# Substitutions in an antibody Fv against a Flammeovirga TOBE domain-containing protein

Target sequence (residues unprefixed): MNRFTGIITRIDGQQNIHQLSIQLNDVSFRALIIDHEINPINFSVGDKVGVIFKDSEVFMGKDHIEHISIQNQVSGVIKNIEIGDVLSRVFLETSIGMVSSLISSSSVKRLDFKKGEKACAFIKTNEIILEKI

Starting Fv (heavy H: and light L:, each numbered sequentially): VH: EVKLLESGGGLVQPGGSLKLSCAASGFTFSHYMMNWVRQAPGKGLEWIGEIFQASTIINYTPSLKDKFIISRDNAKNTLYLQMIKVRSEDTALYYCVRENVARNALASWGQGTLVTVSA VL: QAVVTQESALTTSPGETVTLTCRSSTGAITDFFGINWVQEKPDHLFTGLIGGTSIRIPGVPARFSGSLIGDKAALTITGAQTEDEAIYFCALYHNKQWVFGGGTKLTVL

Modelled complex:
């Protein structure tokens, strides 16, 4: 489980669906929030929020990718890899903190991820959970 | 290495004004929220306020709102605290604090600058 | 207005586990992200230890951990060392304000 905090800088959209821009140090995240009819959105620009996403929802690549629809991309240096039979956990040291990713061990081998190398973590906007602070 | 160096403290008479500075180095200053915190002699810590990266939002402890003005100059990597009509209770060490926003943390502190208010 | 309360003083010995607590006047602390722990060493040397209630700031020794225990926030030092003798402040972020506790003086004998 990845847990960070951020500051809401922009809220776009209407009624049921909003996209929030959240600043985490030098990185800007996007999150999709779907309002429930009886629990309207109550986030405001300037609010501090918890930013939470599962390590199983973090994709890994060698570098930032400009021509891809995934909006949340965080570059860093691989600090450690815990290799399992089927799944491996990659720890990426970034400007916002340590990002954890759980991916297939075959992907780790195919991409040749190594401690000390640069890599990029990718997170879809709909996989971000926000909590009021 | 993150460095925060406060300056501008000293002896000031009641009713006077004083502007404190905090010189920042070792990080990209414009990417970080900054805070002022003070500690009066023999007392605990009192948060004065915070300023957002682009100075768009400035929050203060409500009782201090009209006594202090926080500002920043991102081109000079400097945080400021303007003190207005100081009183004896404003005697304290004043600390510049860089916030780590991703961790919601008052992470890096300067050494403080002493303001002494006496007649 | 929130008032944050801490033990005024605690004494421990090297190698012991000690827990400092932090309580809010507004009720139980349930915010998983709003608690900070800050260490003051002699001559007013302040260092952040824990942010976001449980997240160790980089460079802080692993013996320091933050948590919520019952209604309170807690700083636990597992295997205290003599250099851990200091004053420890908790801070609560609430309603766009930081509110500090009074600090706990930890003595390591």

All structures and binding outcomes were computed predictions, not measurements.

## Tryptophan in place of L:Ile55

L:Ile55, in CDR-L2, grazed Arg3. With tryptophan engineered here, the target was predicted to find the Fv a tighter partner, and this design became the template. The tryptophan made no lasting contact. Elsewhere H:Ile57 gained packing on Val45 and H:Glu50 lost its salt bridge to Lys48, leaving the improvement unexplained.

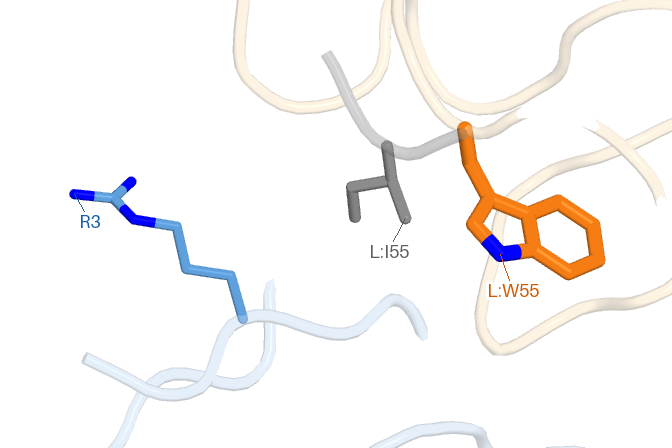
Tryptophan in place of L:Ile55 near Arg3, with the old side chain gray, the new orange and the target blue. Each close-up shows one of several predicted models, with close polar atoms joined by dashes; the text goes by what most predictions agree on, which may be fewer bonds.

## Tyrosine, leucine and aspartate in place of H:Val101, H:Asn104 and L:Tyr93

In CDR-H3, H:Val101 lay against Gly6 and Ile7, while H:Asn104 touched Thr5 and hydrogen-bonded to Lys48. L:Tyr93, in CDR-L3, also packed against Lys48. With these substitutions, the binder fell far below the template in predicted binding. No reliable pose emerged. Crowding by tyrosine or loss of the asparagine's hydrogen bond may have contributed, but neither was isolated.

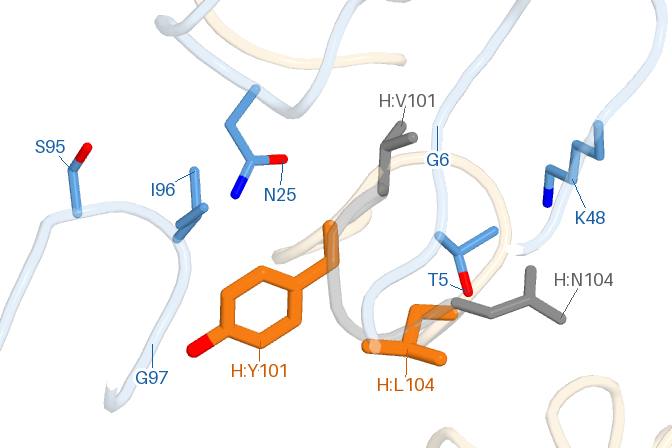
Tyrosine and leucine in place of H:Val101 and H:Asn104, overlaid on the earlier pose near Thr5, Gly6 and Lys48.

## Isoleucine in place of H:Val101

Besides covering Gly6 and Ile7, the valine bonded to Asn25 through its backbone. Introduced into the template, isoleucine produced a predicted gain in binding and was retained. It kept that bond and packed against Gly6 and Asn25. A slightly longer branched side chain probably filled the space over the glycine better.

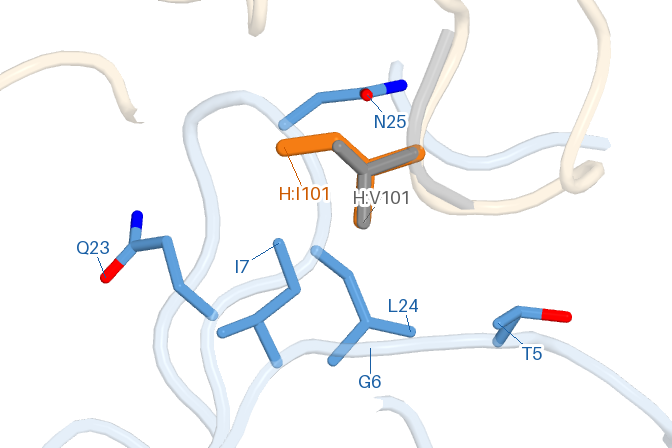
Isoleucine in place of H:Val101, beside Gly6, Ile7 and Asn25.

## Leucine in place of L:Phe32

L:Phe32, in CDR-L1, rested on Arg3. The leucine variant's modelled grip loosened greatly. Leucine only brushed Arg3 and Glu131 to Ile133, suggesting that a flat aromatic face suited the arginine better than an aliphatic branch.

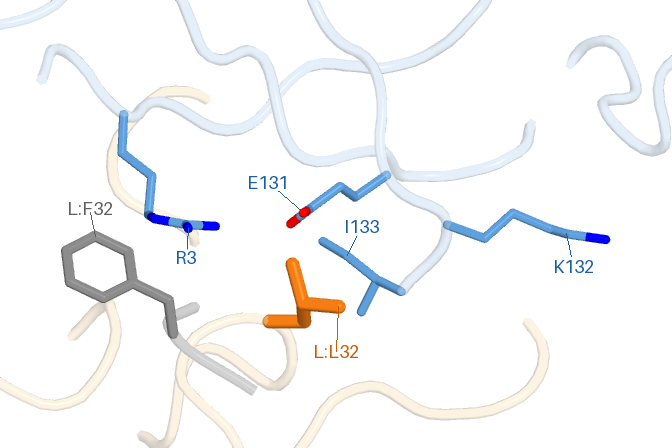
Leucine in place of L:Phe32, near Arg3, Glu131 and Ile133.

## Tyrosine in place of H:Phe52

H:Phe52, in CDR-H2, packed against Ile7, Thr9 and Gln23. Tyrosine here worsened predicted binding. It kept Ile7 and hydrogen-bonded to the Gly46 backbone, but left Thr9 and Gln23, while H:Gln53 lost its bond to the Asn25 backbone. The hydroxyl may have repositioned the loop at a net cost.

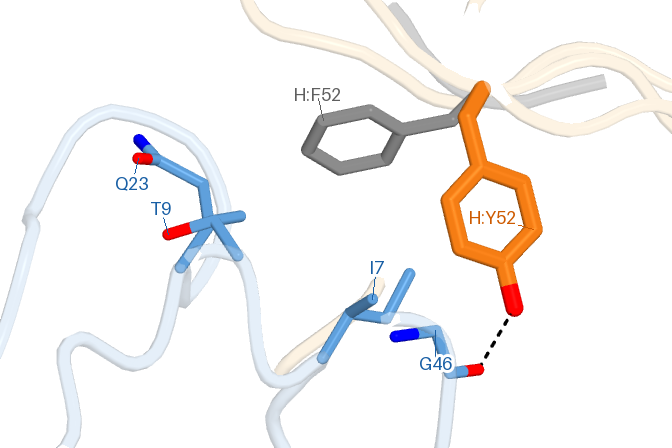
Tyrosine in place of H:Phe52, among Ile7, Thr9, Gln23 and Gly46.

## Tyrosine, serine and histidine in place of H:Phe52, H:Ile101 and H:Asn104

The original residues contacted, respectively, the Ile7 patch, Gly6 and Asn25, and Thr5 and Lys48. The target was predicted to find this variant a far looser partner. Its pose was uncertain. Tyrosine had already been unfavorable alone, and serine's reduced packing or histidine's bulk plausibly added to the loss.

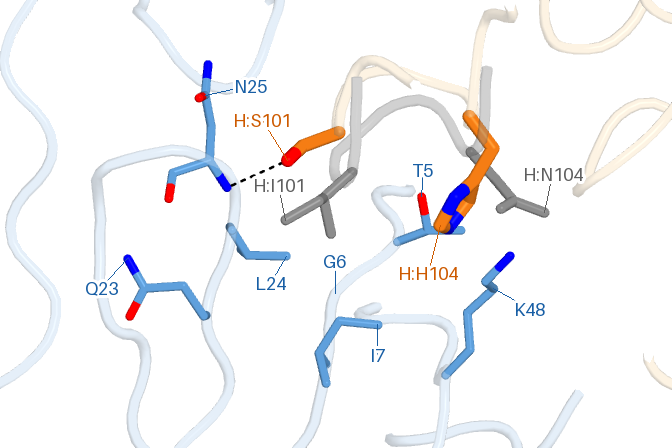
Serine and histidine in place of H:Ile101 and H:Asn104, with Thr5, Gly6, Asn25 and Lys48.

## Valine, glycine and histidine in place of H:Ile57, H:Ala102 and L:Tyr93

H:Ile57 touched Gly46, and L:Tyr93 lay on Lys48 and Ile133. H:Ala102 paired backbone to backbone with Thr5 and packed against Leu24 and Ile96. So altered, the binder badly underperformed the template in the prediction. It could not be placed reliably. Glycine could have removed packing and made CDR-H3 too flexible, although the other substitutions may share responsibility.

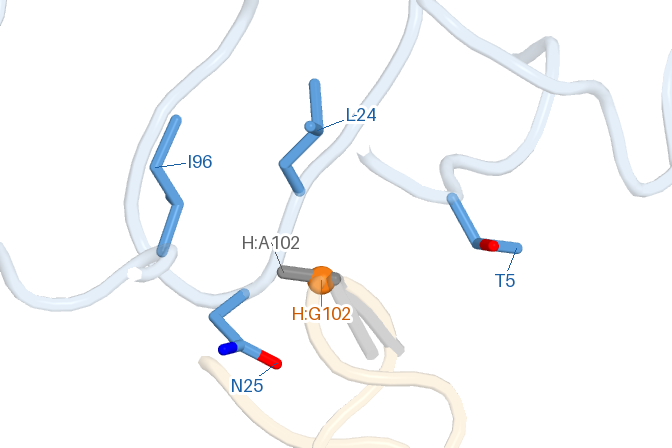
Glycine in place of H:Ala102, near Thr5, Leu24, Asn25 and Ile96.

## Asparagine, glutamine and tryptophan in place of H:Phe52, H:Arg103 and L:Tyr93

H:Phe52 covered the Ile7 patch, H:Arg103 skimmed Arg3 to Thr5 and Ile96 to Met98, and L:Tyr93 contacted Lys48 and Ile133. Together the substitutions produced a computed gain in binding, and all entered the template.

Glutamine hydrogen-bonded to the Ile96 backbone and removed a positive charge near Arg3. Tryptophan preserved the tyrosine's contacts. Asparagine merely grazed Thr9, but H:Ile57 spread onto Ile7, Thr9 and Val45, apparently taking over from the phenylalanine. No single substitution could be credited.

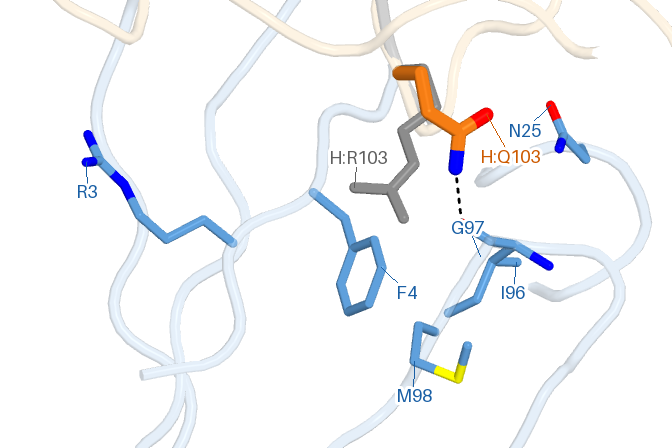
Glutamine in place of H:Arg103, near Arg3 and Ile96.

## Arginine in place of H:Tyr32, glutamate in place of H:Ala107 and L:Asp31

H:Tyr32, in CDR-H1, packed against Asn25, H:Ala107 had no stable contact, and L:Asp31 brushed Arg3. This variant's predicted grip tightened, and it became the template. Each new residue behaved like its predecessor, so the cause was unclear. An indirect effect on CDR-H3 was possible: H:Asn100 regained a hydrogen bond to Asn25, and H:Ala102 recovered packing on Leu24 while losing its own bond to Asn25.

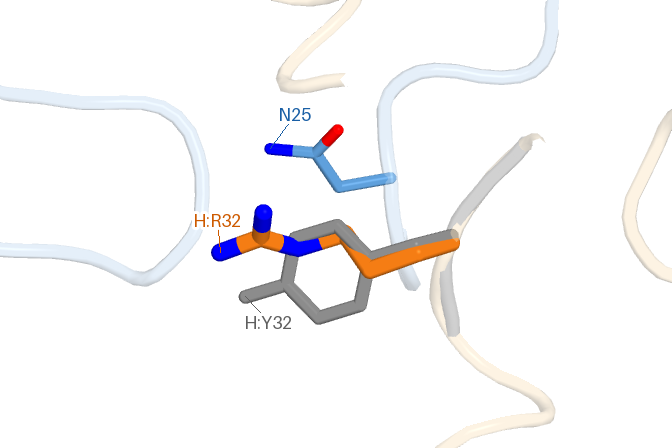
Arginine in place of H:Tyr32, beside Asn25.

## Aspartate in place of L:Trp93

The tryptophan lay across Lys48 and Ile133. Aspartate left predicted binding essentially unchanged, and tryptophan stayed. A salt bridge to Lys48 seemingly offset the lost Ile133 packing. This also suggested that the heavy-chain substitutions drove the loss in the earlier design containing this aspartate, although the template had since changed.

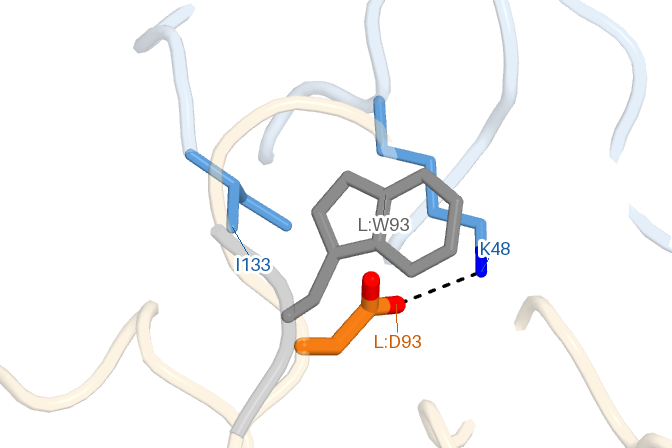
Aspartate in place of L:Trp93, with Lys48 and Ile133.

## Histidine in place of H:Asn100

H:Asn100, in CDR-H3, hydrogen-bonded to Asn25. With histidine here, the target was expected to find the Fv a much looser partner. The Fv adopted a different pose, in which the histidine's backbone bonded to Lys115. Histidine perhaps neither reproduced the Asn25 bond nor supplied a replacement at the original site.

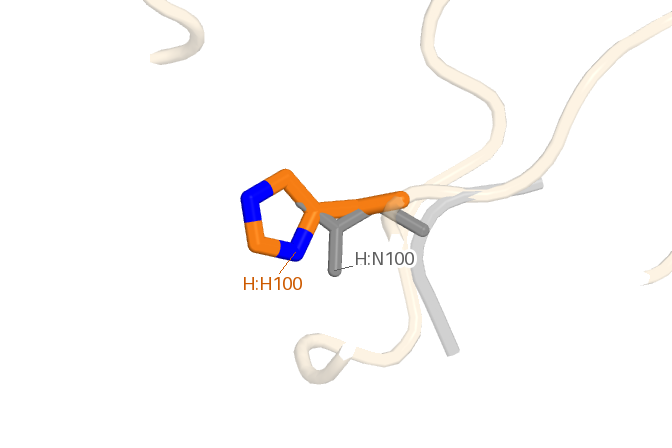
Histidine in place of H:Asn100, with the old binder overlaid on the new pose and no target residue close enough to draw.

## Methionine, tyrosine and asparagine in place of H:Asn59, H:Asn100 and L:Lys96

H:Asn59 grazed Ile7 and Gly46, and H:Asn100 bonded to Asn25. L:Lys96 bonded to the Val45 backbone and packed along Gly46 and Asp47. With these substitutions, the binder roughly matched the template in predicted binding and was not adopted.

Tyrosine packed against Asn25 and Ile96 and hydrogen-bonded to the backbones of Ser95 and Gly97, so this position could accommodate a ring. Methionine made no lasting contact, and asparagine only skimmed Gly46 to Lys48. Gains and losses may have cancelled.

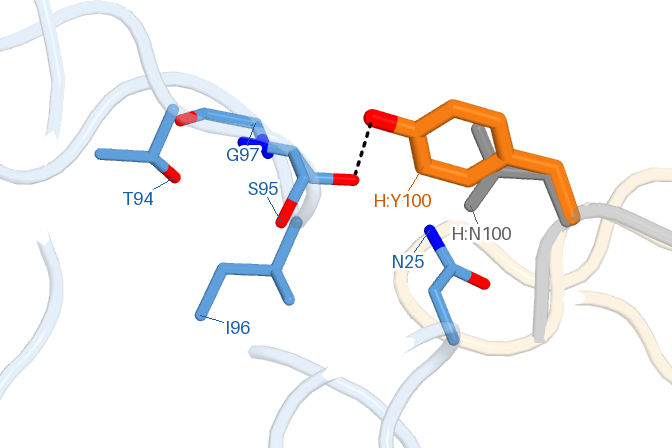
Tyrosine in place of H:Asn100, near Asn25, Ser95, Ile96 and Gly97.

## Tyrosine in place of L:Phe33

In this template, L:Phe33 of CDR-L1 only brushed Ile133. Tyrosine produced no appreciable change in predicted binding and was not retained. It made no persistent contact, consistent with a position that had become peripheral.

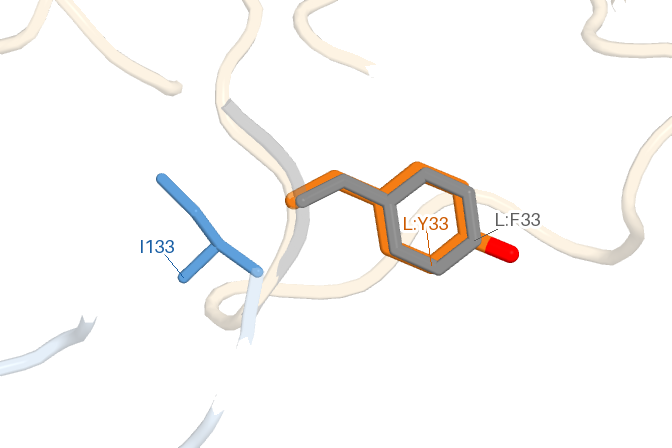
Tyrosine in place of L:Phe33, near Ile133.

## Threonine, arginine and proline in place of H:Ile57, H:Asn59 and L:Lys96

H:Ile57 covered Ile7, Thr9, Val45 and Gly46, H:Asn59 grazed the same patch, and L:Lys96 engaged Val45 to Asp47. The variant's modelled grip loosened. Threonine kept only Ile7 and Gly46, and proline lost the lysine's contacts. Arginine's new bond to the Gly46 backbone apparently did not compensate.

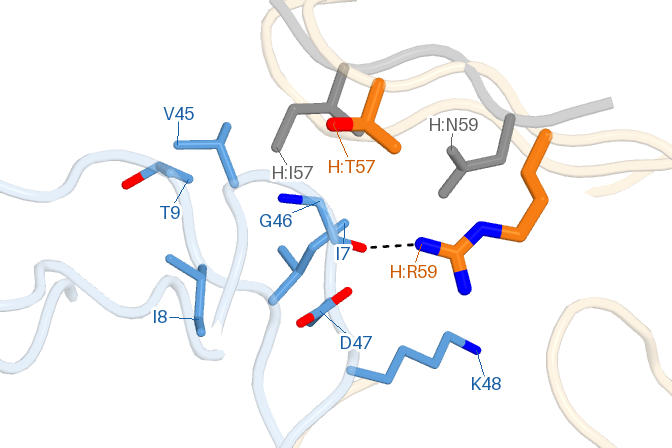
Threonine and arginine in place of H:Ile57 and H:Asn59, near Ile7, Thr9, Val45 and Gly46.

## The resulting design and the target's preferences

The best design was the last template, predicted to bind far better than the starting Fv through a confidently modelled interface. It carried H:Arg32, H:Asn52, H:Ile101, H:Gln103, H:Glu107, L:Glu31, L:Trp55 and L:Trp93.

Final sequence: VH: EVKLLESGGGLVQPGGSLKLSCAASGFTFSHRMMNWVRQAPGKGLEWIGEINQASTIINYTPSLKDKFIISRDNAKNTLYLQMIKVRSEDTALYYCVRENIAQNALESWGQGTLVTVSA VL: QAVVTQESALTTSPGETVTLTCRSSTGAITEFFGINWVQEKPDHLFTGLIGGTSWRIPGVPARFSGSLIGDKAALTITGAQTEDEAIYFCALWHNKQWVFGGGTKLTVL

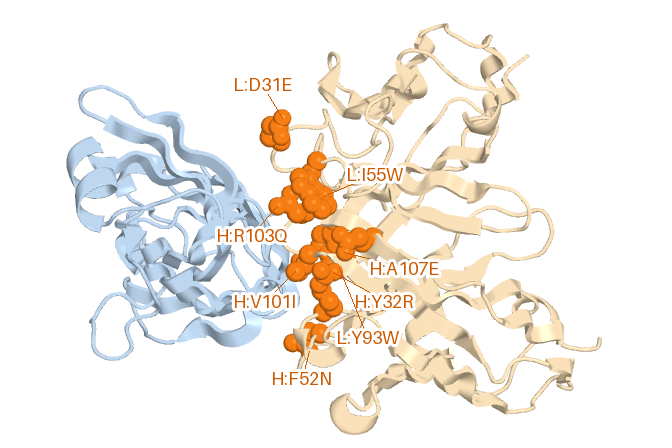
The final complex, with the target pale blue, the binder pale orange and the substituted side chains as orange spheres.

The predictions favored a CDR-H3 fitted closely against the Thr5 to Ile7 strand and Asn25, with isoleucine at H:101 and hydrogen-bonding side chains at H:100 and H:103. H:Ala102 and H:Asn104 anchored Thr5, and were replaced only in combinations that lost a reliable pose.

Around this core, the models favored an aromatic ring at L:32 against Arg3 and a branched hydrophobic residue at H:57 over Ile7 and Val45. Lys48 formed salt bridges with H:Glu50 and H:Glu99 and accepted either an aromatic or an acidic partner at L:93, while L:Lys96 held the neighboring Val45 to Asp47.

The predictions argued against leucine at L:32, tyrosine at H:52 and histidine at H:100, and more tentatively against much larger or smaller residues at H:101 and glycine at H:102. A new hydrogen bond did not reliably pay for lost packing.